Substitutions in a Minibinder Directed at a Mechanosensitive Ion Channel

The target was a mechanosensitive ion channel from Roseomonas mucosa, possibly a single domain of it: MVEGPSLWSVLAETGAVDPAQPREQVRRVVLATGRDGCVAVLALGEIAPDFAGRPVLLALRMDGQALDPAALRLAVPGEVRGGRSVRDLARLEVLAPGEEPLPVPPGNAERH

The starting design was a 70-residue minibinder: MRLRIRLPREGAAPPPHGETAAPSASIGGLRIEVELVDPERPGRPPSPEALREARRIARRLRRFLERWLR

Here is the predicted structure of the unmutated complex.
């Protein structure tokens, strides 16, 4: 059994989504990237409570035990294939249509 | 402003030489880094105000997650 906060609540806590403006949010997606380079895309309308409200979790515990916090995963329930359940989650970013992911600076970039 | 959340591995090598560490907060073995980027000026260094805001967001997310990471 996987436990953790919902992805929506994580995004809302940071201000990456605005729960008070659901119409403006459902046109956006969250890009979840794993350390191995895998990418899952979820529409905000899939996870927003005013819409589909799918309980996608940032998994912090499993079977009553805390997971390694440095190797978090995204749990996407109800899918026949697990391709959107990103393991080893490294990045989260919300995008609107027409936006590209923020550039990843070179490894020796002096700043972000 | 656009926001990106990064979750580097605890105990990972320090950032490459010459790179400024992104604003972050830690709890247990979890490190949360936050970047705020002006979409009008991607690639520009963040302002001091943006760095302060990003740090505040990282700390707020850390407090939010504490119940799960005891």
């Amino acid at each position: 059994m996987v436990e953790g906060p919902s992805l929506w609540s994580v995004l809302a806590e940071t201000g990456a989504v605005d729960p008070a403006q659901p119409r403006e949010q459902v046109r956006r997606v969250v890009l979840a990237t794993g350390r191995d380079g895998c990418v899952a895309v979820l529409a905000l309308g899939e996870i927003a409570p005013d819409f589909a409200g799918r309980p996608v979790l940032l998994a912090l515990r499993m079977d009553g035990q805390a997971l390694d916090p440095a190797a978090l995963r995204l749990a996407v329930p109800g899918e026949v294939r697990g391709g959107r359940s990103v393991r080893d989650l490294a990045r989260l970013e919300v995008l609107a249509p027409g936006e590209e992911p923020l550039p990843v600076p070179p490894g020796n970039a002096e700043r972000h | 402003m656009r926001l990106r959340i990064r979750l580097p591995r605890e105990g990972a090598a320090p950032p490459p030489h010459g790179e400024t560490a992104a604003p972050s907060a830690s709890i247990g073995g979890l490190r949360i880094e936050v970047e705020l980027v002006d979409p009008e000026r991607p690639g520009r260094p963040p302002s001091p105000e943006a760095l302060r805001e990003a740090r505040r967001i990282a700390r707020r997310l850390r407090r939010f997650l504490e119940r799960w990471l005891r």

All structures and binding effects described here were predicted by computation, and none was measured experimentally.

The first mutant changed L to I at position 7 of the starting design, which served as the template until a mutant scored above it. Binder L7, in the first strand, lay against target L89 and A90, and its backbone hydrogen bonded to target R35 and A90. The substitution was predicted to be harmless. Isoleucine kept both bonds and exchanged packing on target A90 for L72, apparently an even trade.

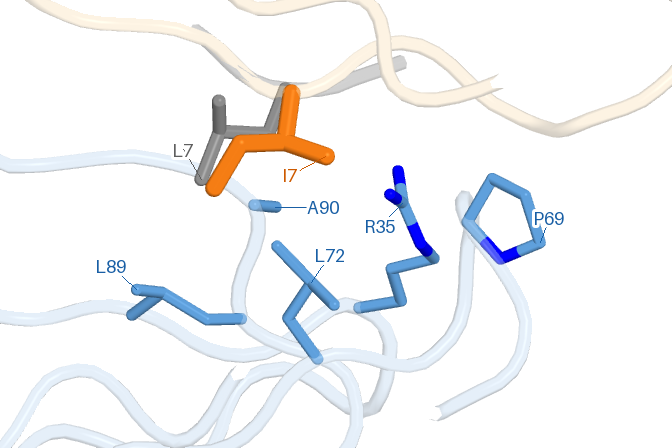
L to I at position 7, with the old side chain in gray, the new in orange, and target R35, L72, L89 and A90 in blue. Each close-up shows one of several predicted models, with close polar atoms joined by dashes; the text counts only contacts that most of the models share.

P to Q at position 45 altered a loop residue with no stable target contact. It was computed to be neutral, and glutamine likewise found no partner.

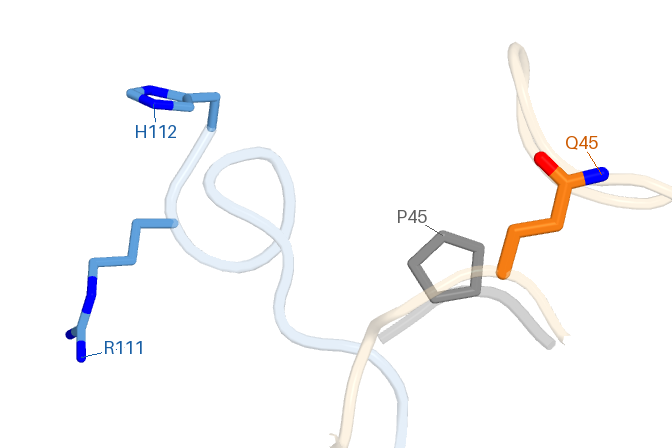
P to Q at position 45, with target R111 and H112.

The next mutant combined H to D at position 17, E to P at position 19 and V to I at position 37. In a binder loop, H17 had no lasting contact and E19 grazed target G107 and R111, while V37, in the third strand, touched target L102. The mutant scored level with the template. Neither new loop residue engaged the target, and isoleucine preserved valine's contact.

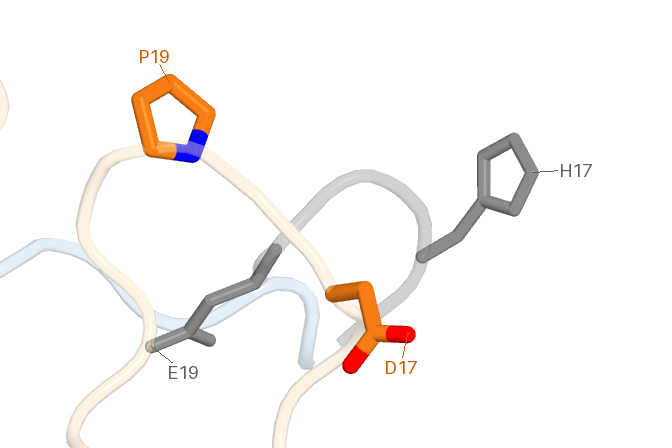
E to P at position 19 and H to D at position 17, with the old binder overlaid on the new pose.

L to N at position 7 was then joined with L to A at position 30 and V to Y at position 37. The original side chains rested on target L89 and A90, on L72, and on L102, respectively. A large loss was predicted. Binder N7 hydrogen bonded to the backbone of target A70, binder A30 met target P69 and A70, and binder Y37 bonded to target E93. These contacts probably could not replace the hydrophobic packing of the leucines, although no substitution was tested alone.

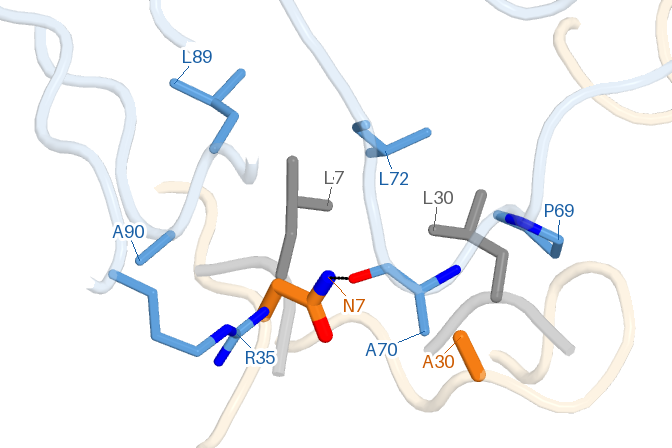
L to N at position 7 and L to A at position 30, with target P69, A70, L72 and L89.

P to D at position 45 placed a charge at the uninvolved loop proline. Predicted affinity was essentially unchanged, and aspartate also stayed free of the target.

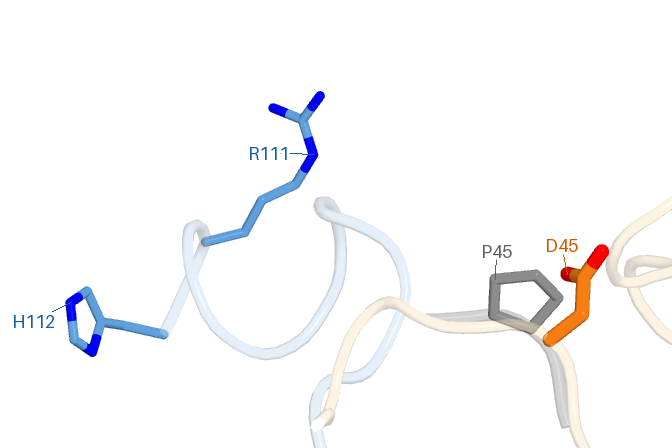
P to D at position 45, with target R111 and H112.

L to W at position 7 enlarged the side chain lying on target L89 and A90. This scored about the same as the template. Tryptophan kept the backbone bonds and spread over target L72, L89, R91 and L92, so broader contact alone brought no computed benefit.

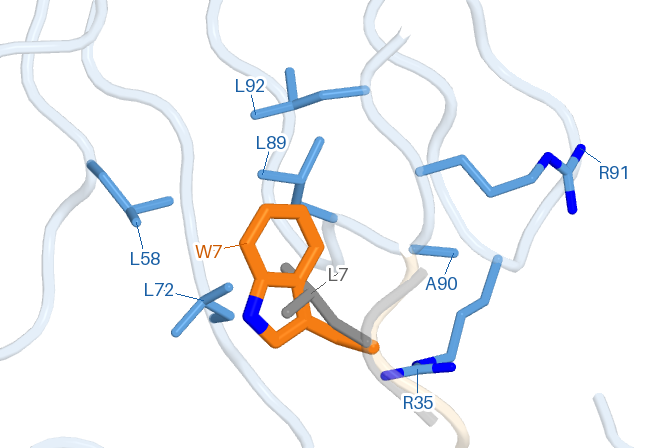
L to W at position 7, with target L72, L89, R91 and L92.

P to G at position 8 replaced a first-strand residue that only brushed target R35. The substitution was computed to be favorable, and this mutant became the template. Glycine itself made little contact, but binder L7 reached target L72, and binder R9 left the like-charged target R35 and moved its salt bridge from target D88 to D68. Removing the rigid proline may have let its neighbors settle more comfortably.

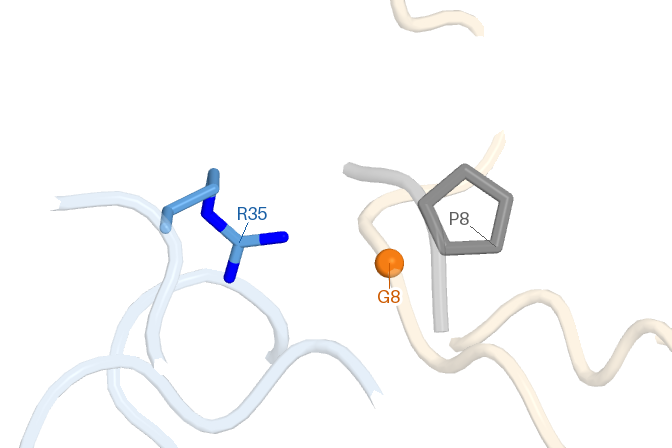
P to G at position 8, with target R35.

This template received E to F at position 19, E to R at position 53 and R to H at position 70. Binder E19 had touched target P105, the helical E53 had no stable contact, and the terminal R70 grazed target R61. The combination was expected to enhance affinity, and all three substitutions were carried forward. Binder R53 hydrogen bonded to the backbone of target G15, whereas F19 and H70 of the binder made little or no contact. Binder L3 gained a backbone bond with target V94, and binder R2 switched a salt bridge from target E99 to E100. Arginine's long reach and the extended strand pairing were plausible contributors, but credit could not be assigned to one substitution.

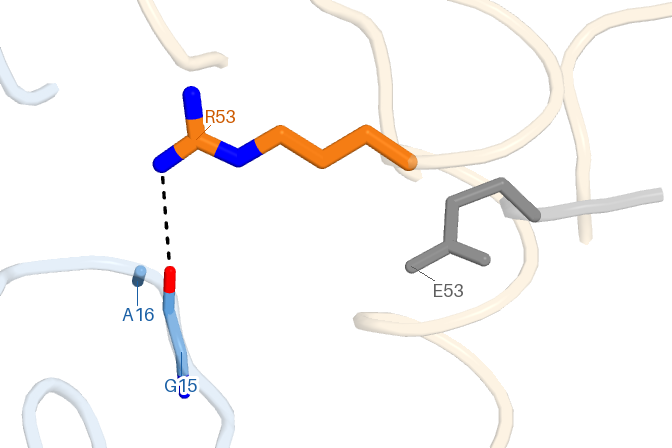
E to R at position 53, with target G15 and A16.

L to I at position 7 was repeated on the new template, where leucine touched target L89 and retained its backbone bonds. The mutant scored far below the template. Isoleucine lay against target L72 and lost the bond to target R35, the binder shifted, and its L3 no longer paired with target V94. A side chain branched close to the backbone, tolerated earlier, seemingly did not fit the rearranged strand.

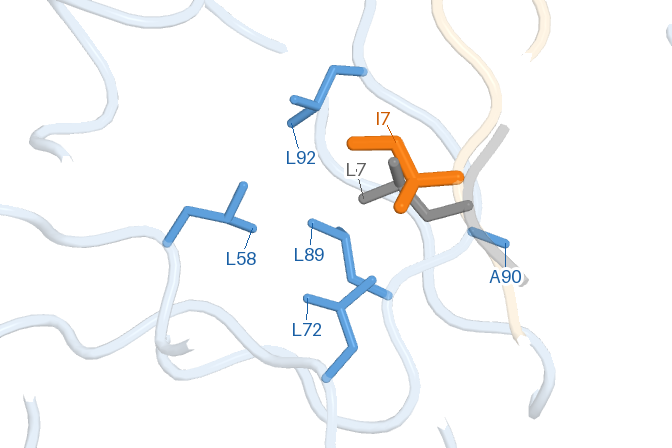
L to I at position 7, with target L72, L89, A90 and L92.

Another mutant carried G to L at position 8, L to A at position 61 and F to W at position 64. Binder G8 skimmed target R35 and P69; in the binder helix, L61 touched target T14 and F64 covered target P5, S9, V10 and E13. The set was computed to be strongly unfavorable. No reliable binding pose emerged, so disrupted helix packing and lost strand flexibility remained conjectures.

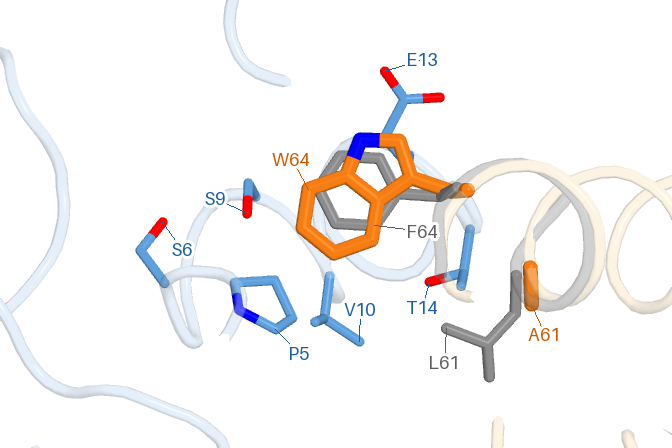
F to W at position 64 and L to A at position 61, with target P5, S9, V10, E13 and T14.

R to Y at position 2 was combined with R to L at position 6 and L to W at position 69. Binder R2 formed salt bridges with target E93 and E100, binder R6 lay beside target R91, and binder L69 lightly touched target L60, R61 and A66. The result was a predicted loss. Tyrosine packed against target E93, L95, E99 and P101, leucine stayed on R91, and tryptophan met L60 and L72. Losing the salt bridges may have outweighed both the added packing and the removal of a like-charge pair.

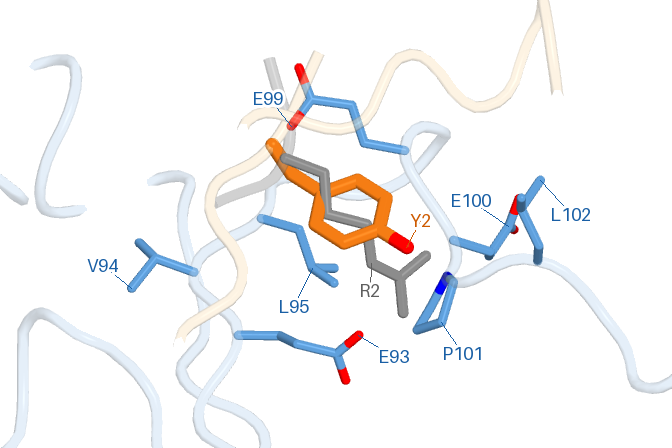
R to Y at position 2, with target E93, L95, E99, E100 and P101.

R to E at position 2 reversed the charge facing target E93 and E100. It was expected to reduce affinity. Glutamate kept a contact with target L95 but formed no salt bridge, suggesting that this acidic patch preferred a positive partner.

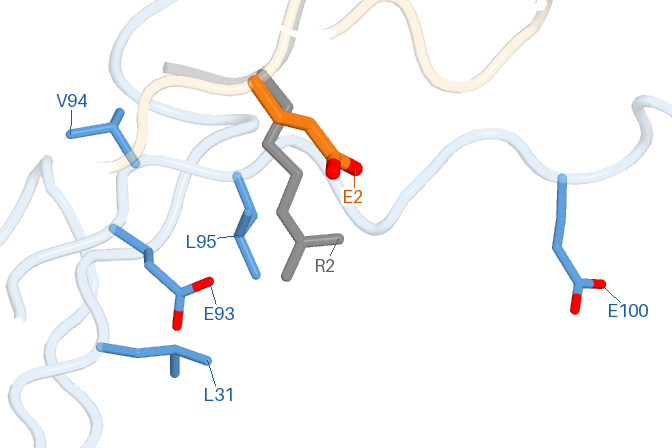
R to E at position 2, with target E93, L95 and E100.

I to V at position 5, R to S at position 60 and H to Y at position 70 were made together. Binder I5 paired with the backbone of target L92, binder R60 touched target T14, and binder H70 grazed target R61. This mutant scored below the template. Valine and serine kept their predecessors' contacts and tyrosine lost only a marginal one, so the contacts did not explain the decline.

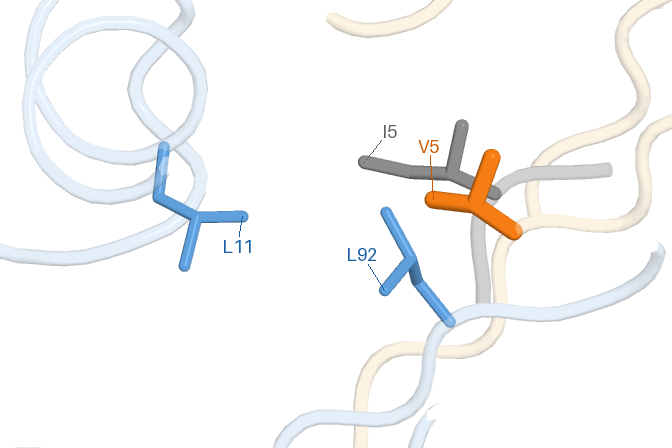
I to V at position 5, with target L11 and L92.

I to E at position 5 introduced a charge at the residue paired with target L92. It was predicted to be very harmful, and the binder could no longer be placed with confidence. A carboxylate was probably poorly accommodated near the hydrophobic target L11 and L92.

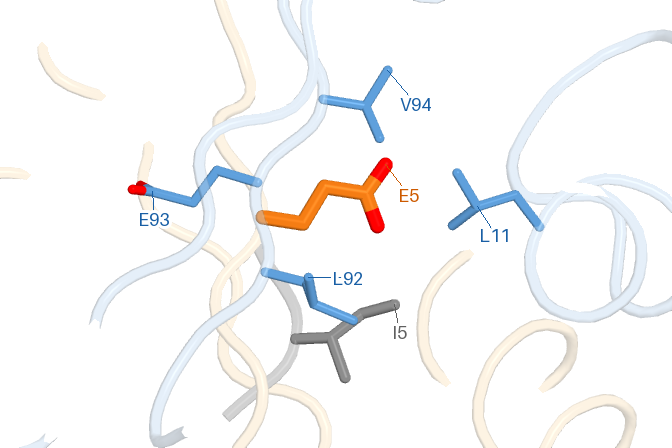
I to E at position 5, overlaid on the template's pose, with target L11, L92, E93 and V94.

L to H at position 61 changed a helix residue resting on target T14. The computed effect was strongly unfavorable. Histidine hydrogen bonded to the backbone of target V10 and touched E13 and T14, but the binder moved and lost its pairing with target V94. Fitting a polar ring here may have pulled the strand out of place.

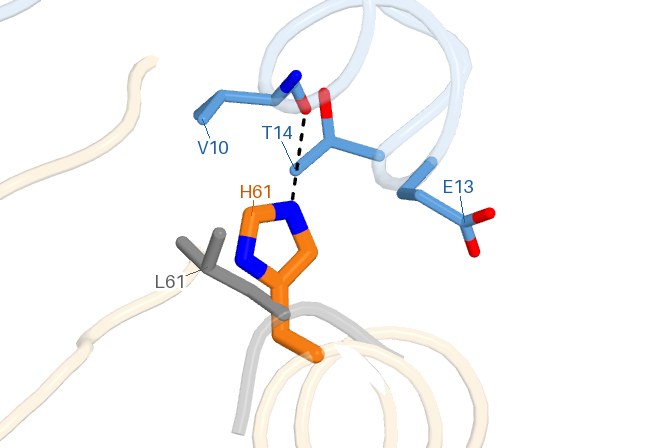
L to H at position 61, with target V10, E13 and T14.

L to W at position 7 was also repeated, replacing the leucine against target L89. This time a loss was predicted. Tryptophan contacted target L72, L89, A90 and L92 and bonded to the L89 backbone, while binder L30 lost its hold on target L72, perhaps crowded out by the larger ring.

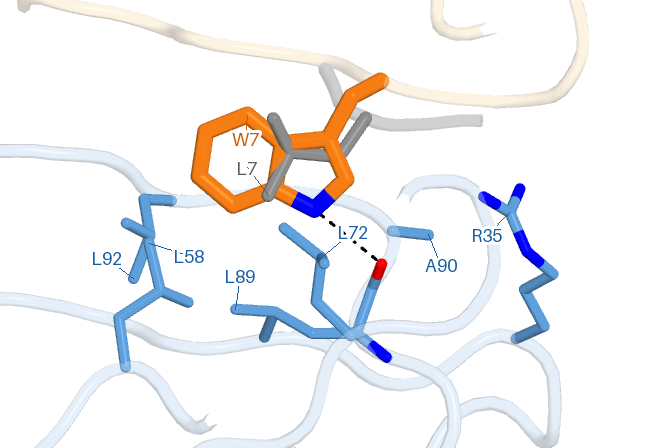
L to W at position 7, with target L72, L89, A90 and L92.

The best design overall carried G8, F19, R53 and H70, had a confidently modelled interface, and scored far above the start: MRLRIRLGREGAAPPPHGFTAAPSASIGGLRIEVELVDPERPGRPPSPEALRRARRIARRLRRFLERWLH

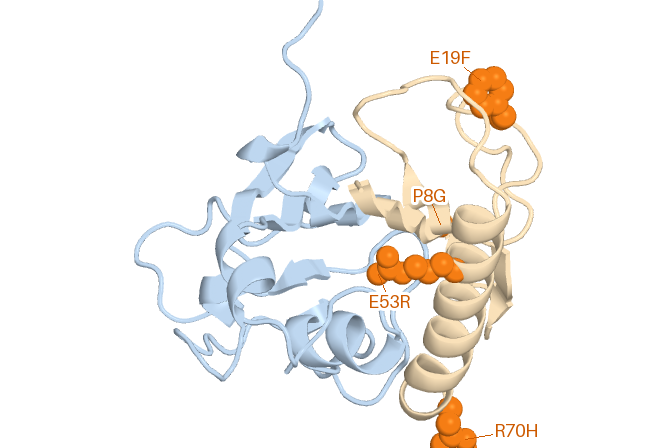
The final complex, with the target in pale blue, the binder in pale orange and the substituted side chains as orange spheres.

Taken together, the predictions favored a binder strand whose positions 3, 5 and 7 paired with the backbone of target V94, L92 and A90. Along it, they favored arginine at position 2 for target E93 and E100, hydrophobic isoleucine at 5, leucine at 7, and glycine over proline at 8, with binder R9 reaching target D68. The best design also kept binder L30 on target L72, while its helix offered L61 to target T14, the aromatic F64 and W68 to the surface around target P5, and R53 to the backbone of target G15; of these binder positions, only 61 was tested alone. Loop position 45 tolerated both replacements tried. The predictions argued against negative charge at positions 2 and 5, histidine at 61 and, in the best design, isoleucine or tryptophan at 7, even where a replacement added contacts.